# Shaping an antibody against ribosome-binding factor A

Our target is ribosome-binding factor A from Eubacteriales: MAFERNTRLSEEVRKVLSNIVQNELKDPRIPPLTSITHVDVTKDLRYAKVYVSVFADNESKKSCIEGLKSASGFLRKELGNRIKIRYTPELIFELDESIEYSMKINDILREINKNE

Our starting antibody Fv, numbered sequentially along each chain: VH: EVQLVESGGGLVQPGGSLRLSCAASGFTVSDSDINWVRQAPGKGLEWVGEIQNYGDFSTTHYAESVKGRFTISRDDSKNSLYLQMNSLKTEDTAVYYCARYGFPDPYGRNPELNEAPWGQGTTVTVSS VL: DIVMTQTPLSLSVTPGQPASISCKSSQSVENFPGINYLNWVLQKPGQSPQRLIYEASNRDSGVPDRFSGSGSGTDFTLKISRVEAEDVGVYYCMQIGDGTTFGQGTKLEIK

Computed backbone of the complex, before any changes:
């Protein structure tokens, strides 16, 4: 569960990581439609759960997460250089499937609504 | 040794203002989460608010009972925090503590990070 | 806001006997990767509060091993295996994950 009072730091971390992923990572496992949708930083700064949306097939999603995990040391180092905080969190990446689930529900509703 | 010392308590009339200080030693306030907690006579502990400091980046949060009346600020040159209390009410009468909650360093390099000092408290009395 | 409920509010204990204090939160105080943002503090008569237990189960430095904390999520317990005279005071559980909320306190007395 994400605690609401830590949202400002979490948003700053999201912005920095998004910039690095989009502009500085060259790993081919990370598709161009990869985005960081939100970040939950623990109050003590030990961990940041990073939610990643990937609009691709399941193999590409798995490969993207593997690419991000392999780059986590670089991402954490760059995060520490850009946000001057007392402890740079360890990054933990998870797929954010909420957007894709919403698209699947909308597709099902459109099929139902095709009726004359 | 990490320490916190409150000061600035006193007697004030309802509607008045008072500024409490919380001076830190053994650590820097700019890298710490500091909380104000109060205790009315004969009652339990009640959270007042916090300032979460991340170097130059900080955020504040307040208990609903004090929002709009109390403000937490920080003075890095004195390694101190302030609680500005305005529009005081008799129910604000309490001993006021500042406290750092601490967190463990996962690598054990800085054990002081997990020290959790509370100050001795400063008494605020709001009465006619 | 997260509400913390302690039971009992008062304990009267013969020296050498165990004591147990329950603390329940209205919402989980656990965040990934399994960190419970729950502390126990003791306020001895005439003193400031002092931390006993952090992250639900870790004793602070200098706290005797007769004190133990357990639980996760919403249900937490502080146990004292053998109460001593120096243990008198008011025990509070407190969540520190989303602001701070204290339980009502449990007053421990020697009978």
């Amino acid at each position: 569960m994400a605690f609401e009072r830590n949202t400002r730091l979490s948003e700053e971390v999201r912005k920095v990581l998004s910039n690095i992923v989009q502009n500085e990572l060259k790993d081919p496992r990370i598709p161009p439609l990869t985005s960081i949708t939100h970040v939950d930083v623990t109050k003590d700064l030990r961990y940041a759960k990073v939610y990643v949306s990937v609009f691709a097939d399941n193999e590409s999603k798995k490969s993207c997460i593997e690419g991000l995990k392999s780059a986590s040391g670089f991402l954490r180092k760059e995060l520490g250089n850009r946000i001057k905080i007392r402890y740079t969190p360890e990054l933990i990446f998870e797929l954010d499937e909420s957007i894709e689930y919403s698209m699947k529900i909308n597709d099902i509703l459109r099929e139902i609504n095709k009726n004359e | 040794e990490v320490q916190l010392v409150e000061s600035g308590g006193g007697l004030v009339q309802p509607g008045g203002s008072l500024r409490l200080s919380c001076a830190a030693s053994g650590f820097t306030v700019s890298d710490s989460d500091i909380n104000w907690v109060r205790q009315a006579p004969g009652k339990g502990l009640e959270w007042v608010g916090e300032i979460q400091n991340y170097g130059d980046f900080s955020t504040t949060h307040y208990a609903e009972s004090v929002k709009g009346r109390f403000t937490i600020s920080r003075d890095d040159s004195k390694n101190s925090l302030y609680l500005q209390m305005n529009s005081l009410k008799t129910e604000d009468t309490a001993v006021y503590y500042c406290a750092r909650y601490g967190f463990p360093d996962p690598y054990g390099r800085n054990p002081e990070l997990n020290e959790a000092p509370w100050g001795q408290g400063t008494t605020v009395t709001v009465s006619s | 806001d997260i509400v913390m409920t302690q039971t009992p509010l008062s304990l009267s204990v013969t020296p050498g006997q165990p004591a147990s204090i329950s603390c329940k939160s209205s919402q989980s105080v656990e965040n990934f990767p399994g960190i419970n943002y729950l502390n126990w503090v003791l306020q001895k008569p005439g003193q400031s509060p002092q931390r006993l237990i952090y992250e639900a189960s870790n004793r602070d430095s200098g706290v005797p091993d007769r004190f133990s904390g357990s639980g996760s999520g919403t249900d937490f317990t502080l146990k004292i295996s053998r109460v001593e005279a120096e243990d008198v005071g008011v025990y509070y559980c407190m969540q520190i994950g989303d602001g701070t909320t204290f339980g009502q306190g449990t007053k421990l007395e020697i009978k």

Every structure and outcome here is a model's prediction, plausible but untested by experiment.

## The heavy and light loops

Let's begin with H:D33A + H:P106Y, where H: and L: mark the antibody's heavy and light chains, and target residues go unprefixed. The starting antibody has no reliable placement on the target, so we cannot say what H:Asp33 or H:Pro106 touches. Honestly, the mutant looks like a step backward in the model. Its placement is also uncertain, leaving no contacts to explain why.

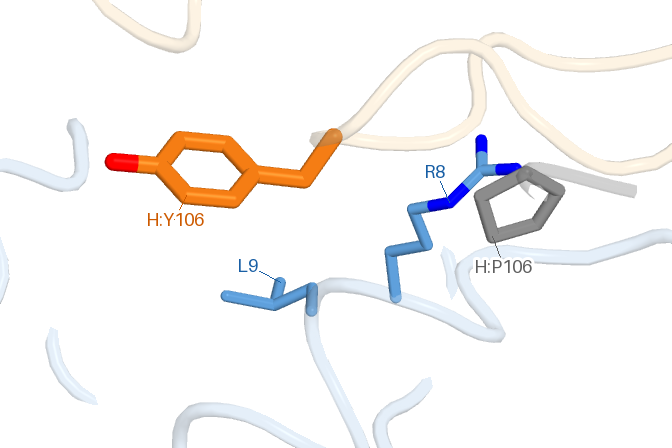
Here is H:P106Y, old side chain gray and new orange, with target Arg8 and Leu9 in blue and the old binder laid onto the new pose. Only one of the repeated predictions is pictured each time, with dashes for its possible hydrogen bonds; only those that persist from model to model count as bonds in the text.

The start remains our incumbent, the best design so far, and we try L:I35N + L:G97W + L:D98E at loop positions with no known partners. Carrying these, the antibody is predicted to be a weaker binder than the incumbent. It finds no definite position, so the cause stays open.

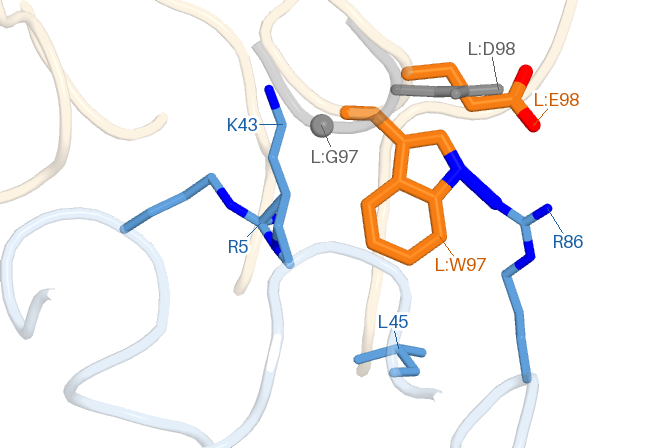
L:G97W + L:D98E appear with target Arg5, Lys43, Leu45 and Arg86, the old binder overlaid on the new pose.

Now take H:P106D + L:I35Y, replacing a CDR-H3 proline and a CDR-L1 isoleucine whose contacts are unknown. Should the binder carry this pair, its affinity is expected to fall. Again, the docking is too doubtful to interpret.

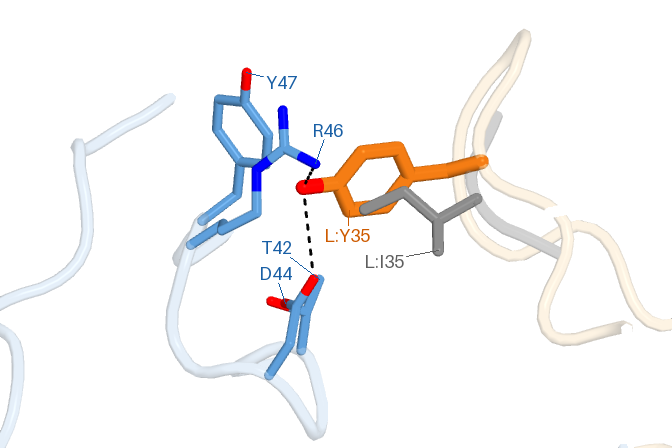
L:I35Y is shown with target Thr42, Asp44, Arg46 and Tyr47.

Next comes H:T59V + L:G99Y, in CDR-H2 and CDR-L3, also without established partners. With these mutations, the modelled binder appears to hold the target less tightly. No trustworthy interface emerges to tell us why, and we keep the start.

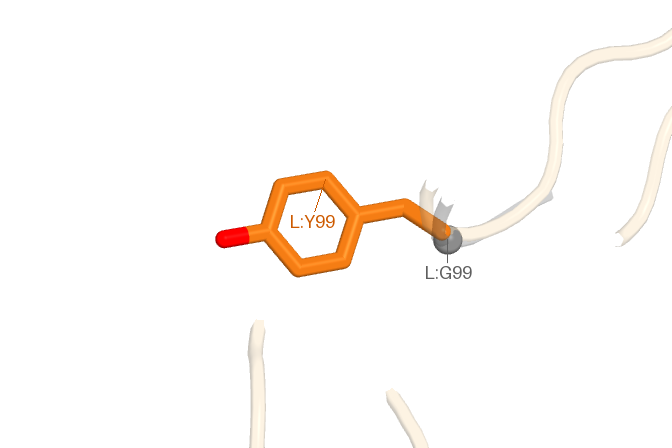
L:G99Y has no target residue near enough to draw in this overlay of the old binder on the new pose.

## CDR-H3 and its surroundings

Consider H:F103L + H:Y107D, which trades CDR-H3 aromatics of unknown contacts for leucine and aspartate. The predicted effect on binding is favorable, and this becomes the incumbent. We now have a credible complex: H:Leu103 rests against target Lys43 and Asp44, and H:Asp107 against Tyr87. Smaller side chains may fit these target loops better, and an acid may suit the nearby arginines, but we cannot credit either mutation alone.

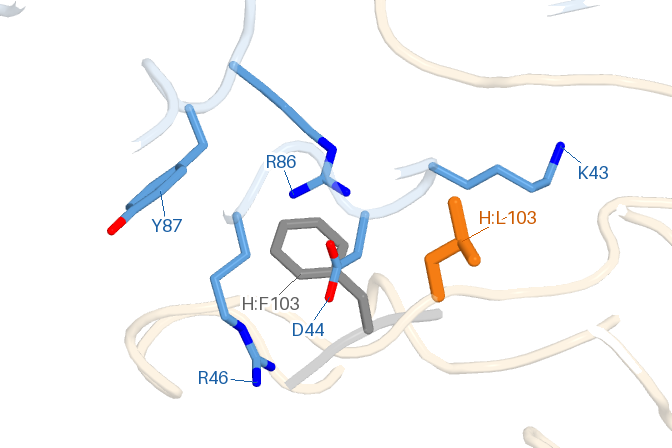
H:F103L appears among target Lys43, Asp44, Arg46, Arg86 and Tyr87.

From there, H:L103W + H:P106L + H:D107E enlarges both of those residues, along with the proline lying against target Arg46 and Tyr87. Frankly, the prediction looks like a setback. H:Leu106 and H:Glu107 keep their predecessors' partners, while H:Trp103 touches Asp44, Leu45 and Arg86 but leaves Lys43. H:Leu113 loses Arg86, and L:Ile96 loses its backbone hydrogen bond to Lys43. Perhaps the extra bulk displaces its neighbors.

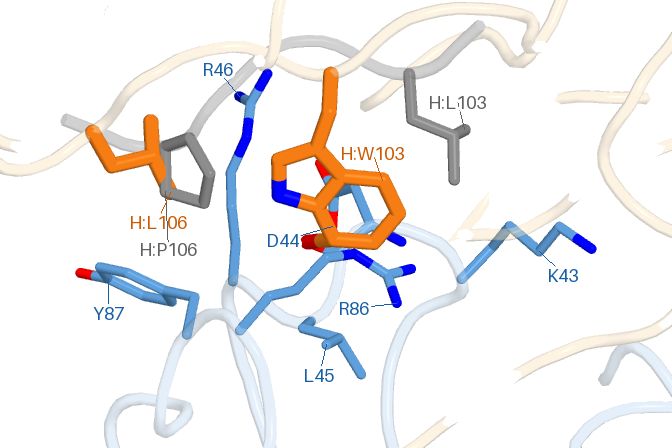
H:L103W + H:P106L are drawn with target Lys43 through Arg46, Arg86 and Tyr87.

## CDR-H2, CDR-L1 and their neighbors

Turn to H:Y54N + L:Y37F. H:Tyr54 sits against target Leu9 and Leu45, while L:Tyr37 leans on Lys43 and hydrogen-bonds to its backbone. Carrying this pair, the antibody is predicted to be a far weaker binder than the incumbent, and it can no longer be placed reliably. Asparagine is a poor cover for leucines, and phenylalanine lacks tyrosine's hydroxyl, so either loss could be responsible.

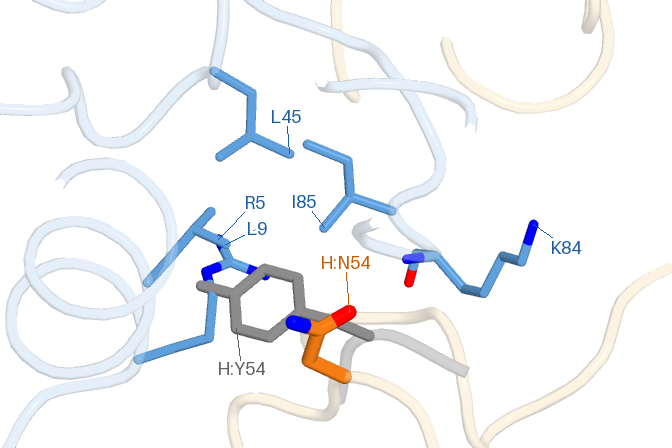
H:Y54N is shown with target Arg5, Leu9, Leu45, Lys84 and Ile85.

What about H:Q52W + H:P106Y + L:N31Q? H:Gln52 grazes target Arg5 and Lys43, H:Pro106 meets Arg46 and Tyr87, and L:Asn31 has no lasting partner. Should the binder carry these, its computed affinity drops. Yet H:Trp52 contacts Lys43 and Asp44, H:Tyr106 hydrogen-bonds to Asp44 and Arg46, and L:Gln31 reaches Met1 and the Ala2 backbone. The whole antibody shifts, though, pulling H:Phe57 off Leu9, L:Phe32 off Ile92 and L:Pro33 off Tyr47. The new hydrogen bonds may not repay that lost hydrophobic packing.

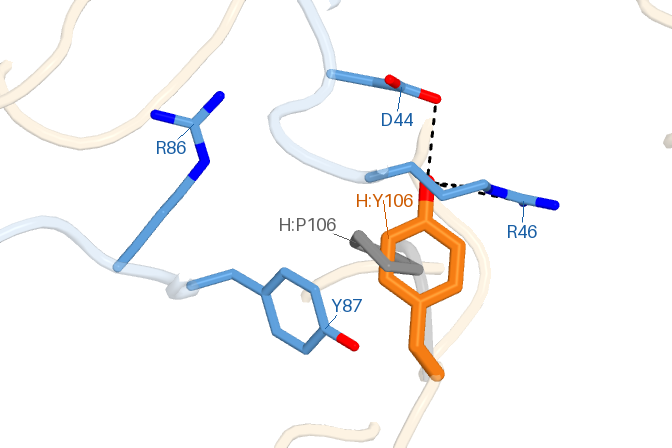
H:P106Y appears with target Asp44, Arg46, Arg86 and Tyr87.

H:Q52W + H:D105Q + H:P106M revisits the same glutamine and proline, and also replaces H:Asp105, which brushes target Arg46. With these, the modelled binder appears to bind far less tightly. No dependable complex remains to inspect. Proline restricts the backbone, so removing it may loosen CDR-H3, although tryptophan could also crowd the area around Lys43.

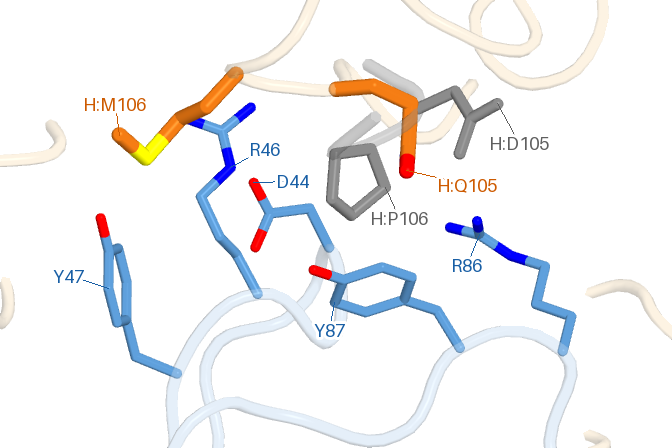
H:D105Q + H:P106M are laid onto the incumbent's pose beside target Asp44, Arg46, Tyr47, Arg86 and Tyr87.

Now consider H:F57Q + H:L113Y + L:P33A. H:Phe57 covers Arg8, Leu9 and Glu12 on a target helix, H:Leu113 touches Arg86, and L:Pro33 touches Tyr47. The computed effect on binding is favorable, and we carry all three forward. H:Gln57 only skims Arg8, while H:Tyr113 and L:Ala33 retain the old partners. Elsewhere, H:Thr59 gains a hydrogen bond to Asn6 and H:Leu103 reaches Arg86, though H:Pro106 leaves Arg46 and L:Phe32 leaves Ile92. A tyrosine ring may suit arginine's flat charged group, but this design doesn't isolate that effect.

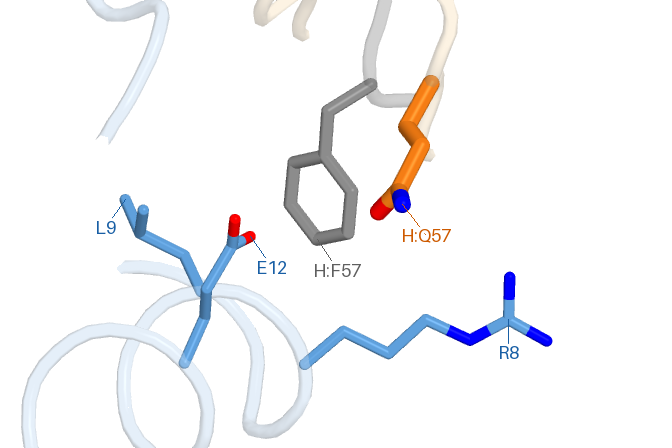
H:F57Q is drawn with target Arg8, Leu9 and Glu12.

We move to H:D105E + L:F32E + L:G97Y. H:Asp105 now has no regular partner, L:Phe32 lies across target Asp40, Thr42, Tyr47 and Lys49, and L:Gly97 shares a backbone hydrogen bond with Phe3. Honestly, this mutant looks like a big step backward in the model, and its placement becomes uncertain. Plausibly, swapping a broad ring for an acid near Asp40 both removes packing and adds repulsion. Losing glycine's flexibility could also disturb the backbone pairing.

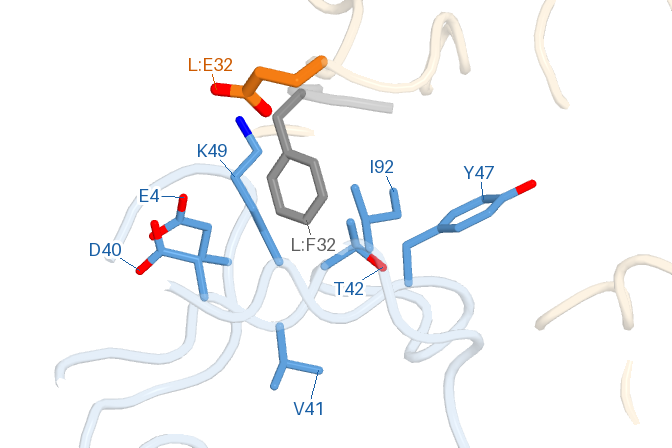
L:F32E is laid onto the incumbent's pose among target residues including Asp40, Thr42, Tyr47, Lys49 and Ile92.

## The far end of CDR-H3

Here is a single mutation, H:E115M, at a glutamate with no persistent target contact. Carrying it, the antibody is predicted to be a stronger binder, and it becomes the incumbent. The methionine has no lasting partner either. Elsewhere, H:Tyr54 gains target Arg8, H:His61 gains Arg5 and H:Leu103 gains Lys43, while the salt bridges from H:Asp33 to Arg5 and H:Glu50 to Lys43 disappear, as does the hydrogen bond to Asn6. The benefit belongs to this mutation, but it seems indirect, and the contacts don't explain it.

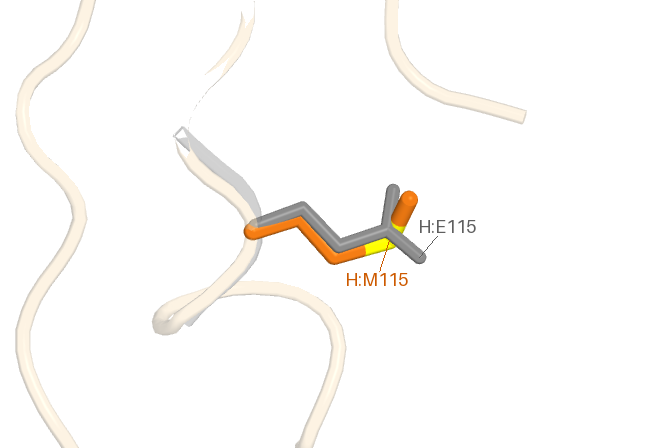
H:E115M is shown with the old binder overlaid on the new pose and no target residue within drawing distance.

Next is H:D107R + H:Y113W + L:Y37F. H:Asp107 touches target Tyr87, H:Tyr113 touches Arg86, and L:Tyr37 contacts Phe3 and Lys43 while bonding to the latter's backbone. Should the binder carry these, its affinity is expected to fall sharply. All three replacements keep the old packing partners, but L:Phe37 cannot make that hydrogen bond. H:Asp105 also loses a salt bridge to Arg86, and H:Arg100 comes close to that same positive residue. The missing hydroxyl and charge repulsion are both reasonable suspects.

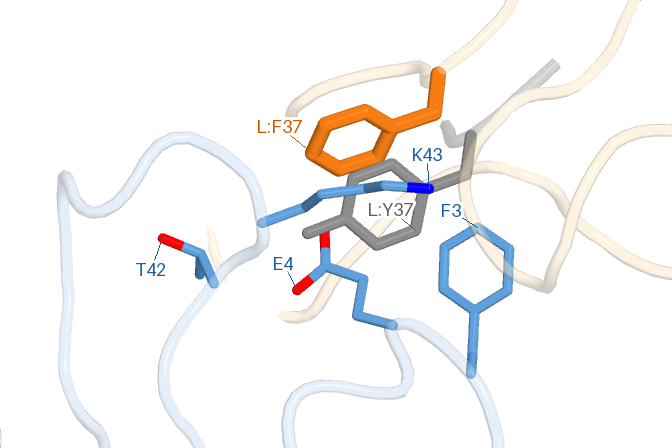
L:Y37F appears with target Phe3, Glu4, Thr42 and Lys43.

## Around target Lys43 and the helix

Take H:Q52D + H:Q57F + L:T100S. H:Gln52 lightly touches target Thr7 and Lys43, H:Gln57 skims Arg8 and Glu12, and L:Thr100 has no steady partner. With these, the modelled binder appears to bind more tightly, and we adopt them. The restored H:Phe57 settles against Leu9 and Glu12, H:Asp52 grazes Lys43, and L:Ser100 remains unengaged. H:Glu50 recovers its salt bridge to Lys43 and the H:Asp31 backbone bonds to Arg86, although H:Asp105 loses its bridge there. Better helix coverage and more negative charge near the lysine may both contribute.

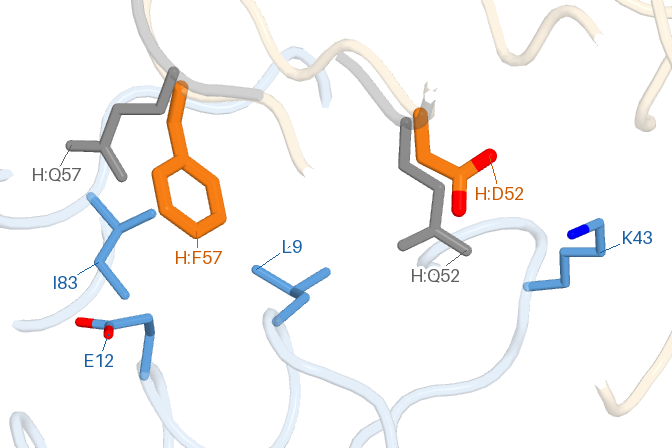
H:Q52D + H:Q57F appear with target Leu9, Glu12, Lys43 and Ile83, the old binder overlaid on the new pose.

Now try H:D52F + H:Y101D + H:L103E. All three old residues meet target Lys43, the aspartate only faintly, and H:Leu103 also touches Asp44. The predicted effect on binding is strongly detrimental. H:Phe52 lies against Arg5 and Lys43, both new acids form salt bridges to Lys43, and H:Glu103 bridges to Arg86 too. But H:Glu50 loses its bridge, and H:Asp31 lets go of Arg86. Burying charges means stripping away their water, and clustering acids beside Asp44 may cost more than the new bridges return.

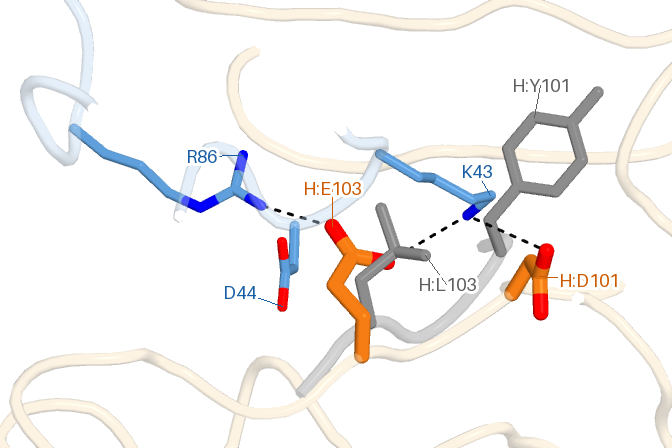
H:Y101D + H:L103E are drawn with target Lys43, Asp44 and Arg86.

On the light chain, we test L:E30Y + L:Y37E. L:Glu30 pairs backbone to backbone with target Phe3, while L:Tyr37 contacts Phe3, Arg5 and Lys43 and bonds to the lysine's backbone. Frankly, the prediction looks like a major setback. L:Tyr30 disengages, and L:Glu37 keeps the hydrogen bond but loses the packing. H:Asp52 gains a bridge to Lys43, while H:Tyr113 leaves Arg86. Together with the phenylalanine designs, this suggests that L:Tyr37 needs both ring and hydroxyl, though it is never mutated alone.

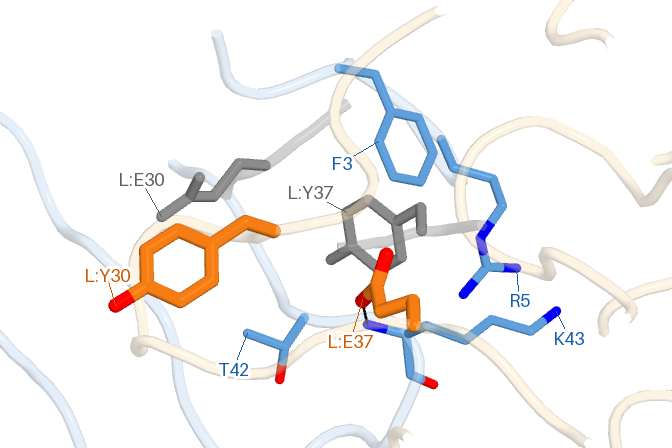
L:E30Y + L:Y37E are shown with target Phe3, Arg5, Thr42 and Lys43.

Consider H:D52F + H:Y101D + L:N31S. H:Asp52 and H:Tyr101 border target Lys43, and L:Asn31 brushes Ala2, Phe3 and Thr42. Carrying these, the antibody is expected to be a weaker binder than the incumbent. H:Phe52 meets Arg5, H:Asp101 forms salt bridges to Arg5 and Lys43, and L:Ser31 just reaches Thr42. Again H:Glu50 loses its bridge, and packing is lost between H:Asp31 and Arg86 and between L:Ile2 and Phe3. The new acid may simply compete for a lysine that already has a partner.

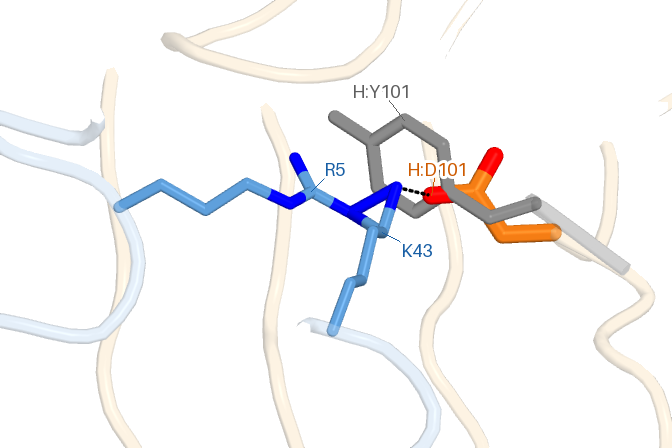
H:Y101D appears with target Arg5 and Lys43.

## The whole interface

Our best design therefore carries H:Q52D + H:F103L + H:Y107D + H:L113Y + H:E115M + L:P33A + L:T100S. It is predicted to bind far better than the start, through a confidently modelled interface.

Here is its sequence: VH: EVQLVESGGGLVQPGGSLRLSCAASGFTVSDSDINWVRQAPGKGLEWVGEIDNYGDFSTTHYAESVKGRFTISRDDSKNSLYLQMNSLKTEDTAVYYCARYGLPDPDGRNPEYNMAPWGQGTTVTVSS VL: DIVMTQTPLSLSVTPGQPASISCKSSQSVENFAGINYLNWVLQKPGQSPQRLIYEASNRDSGVPDRFSGSGSGTDFTLKISRVEAEDVGVYYCMQIGDGSTFGQGTKLEIK

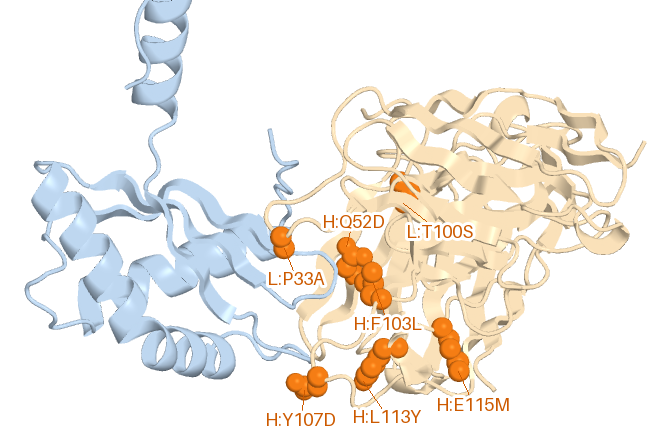
The final complex shows the target in pale blue and the binder in pale orange, with side chains that differ from the start as orange spheres.

So what does this target want? The predictions favor surrounding its Lys43 with aromatic and aliphatic side chains, here H:Tyr101, H:Leu103, L:Ile96 and L:Tyr37, with H:Glu50 supplying the countercharge and L:Tyr37 bonding to the backbone.

Around that center, they favor rings: H:Tyr54 on Leu9, Leu45 and Ile85, L:Phe32 across the strands around Tyr47, and H:Tyr113 on Arg86. H:Phe57 covers the helix, though an improved design also does without it. Near Tyr87 they favor the rigid H:Pro106 and the small, acidic H:Asp107. At the target's N-terminus, L:Glu30 and L:Gly97 provide backbone hydrogen bonds. Off the interface, H:Met115 is the only individually isolated gain.

They argue against replacing that proline, putting a large ring at heavy position 52, stripping the ring or hydroxyl from L:Tyr37, adding positive charge near Arg86, and trading the packing around Lys43 for more acids. These cautions come from combined mutations, so hold each one loosely, and always weigh a new contact against whatever it displaces.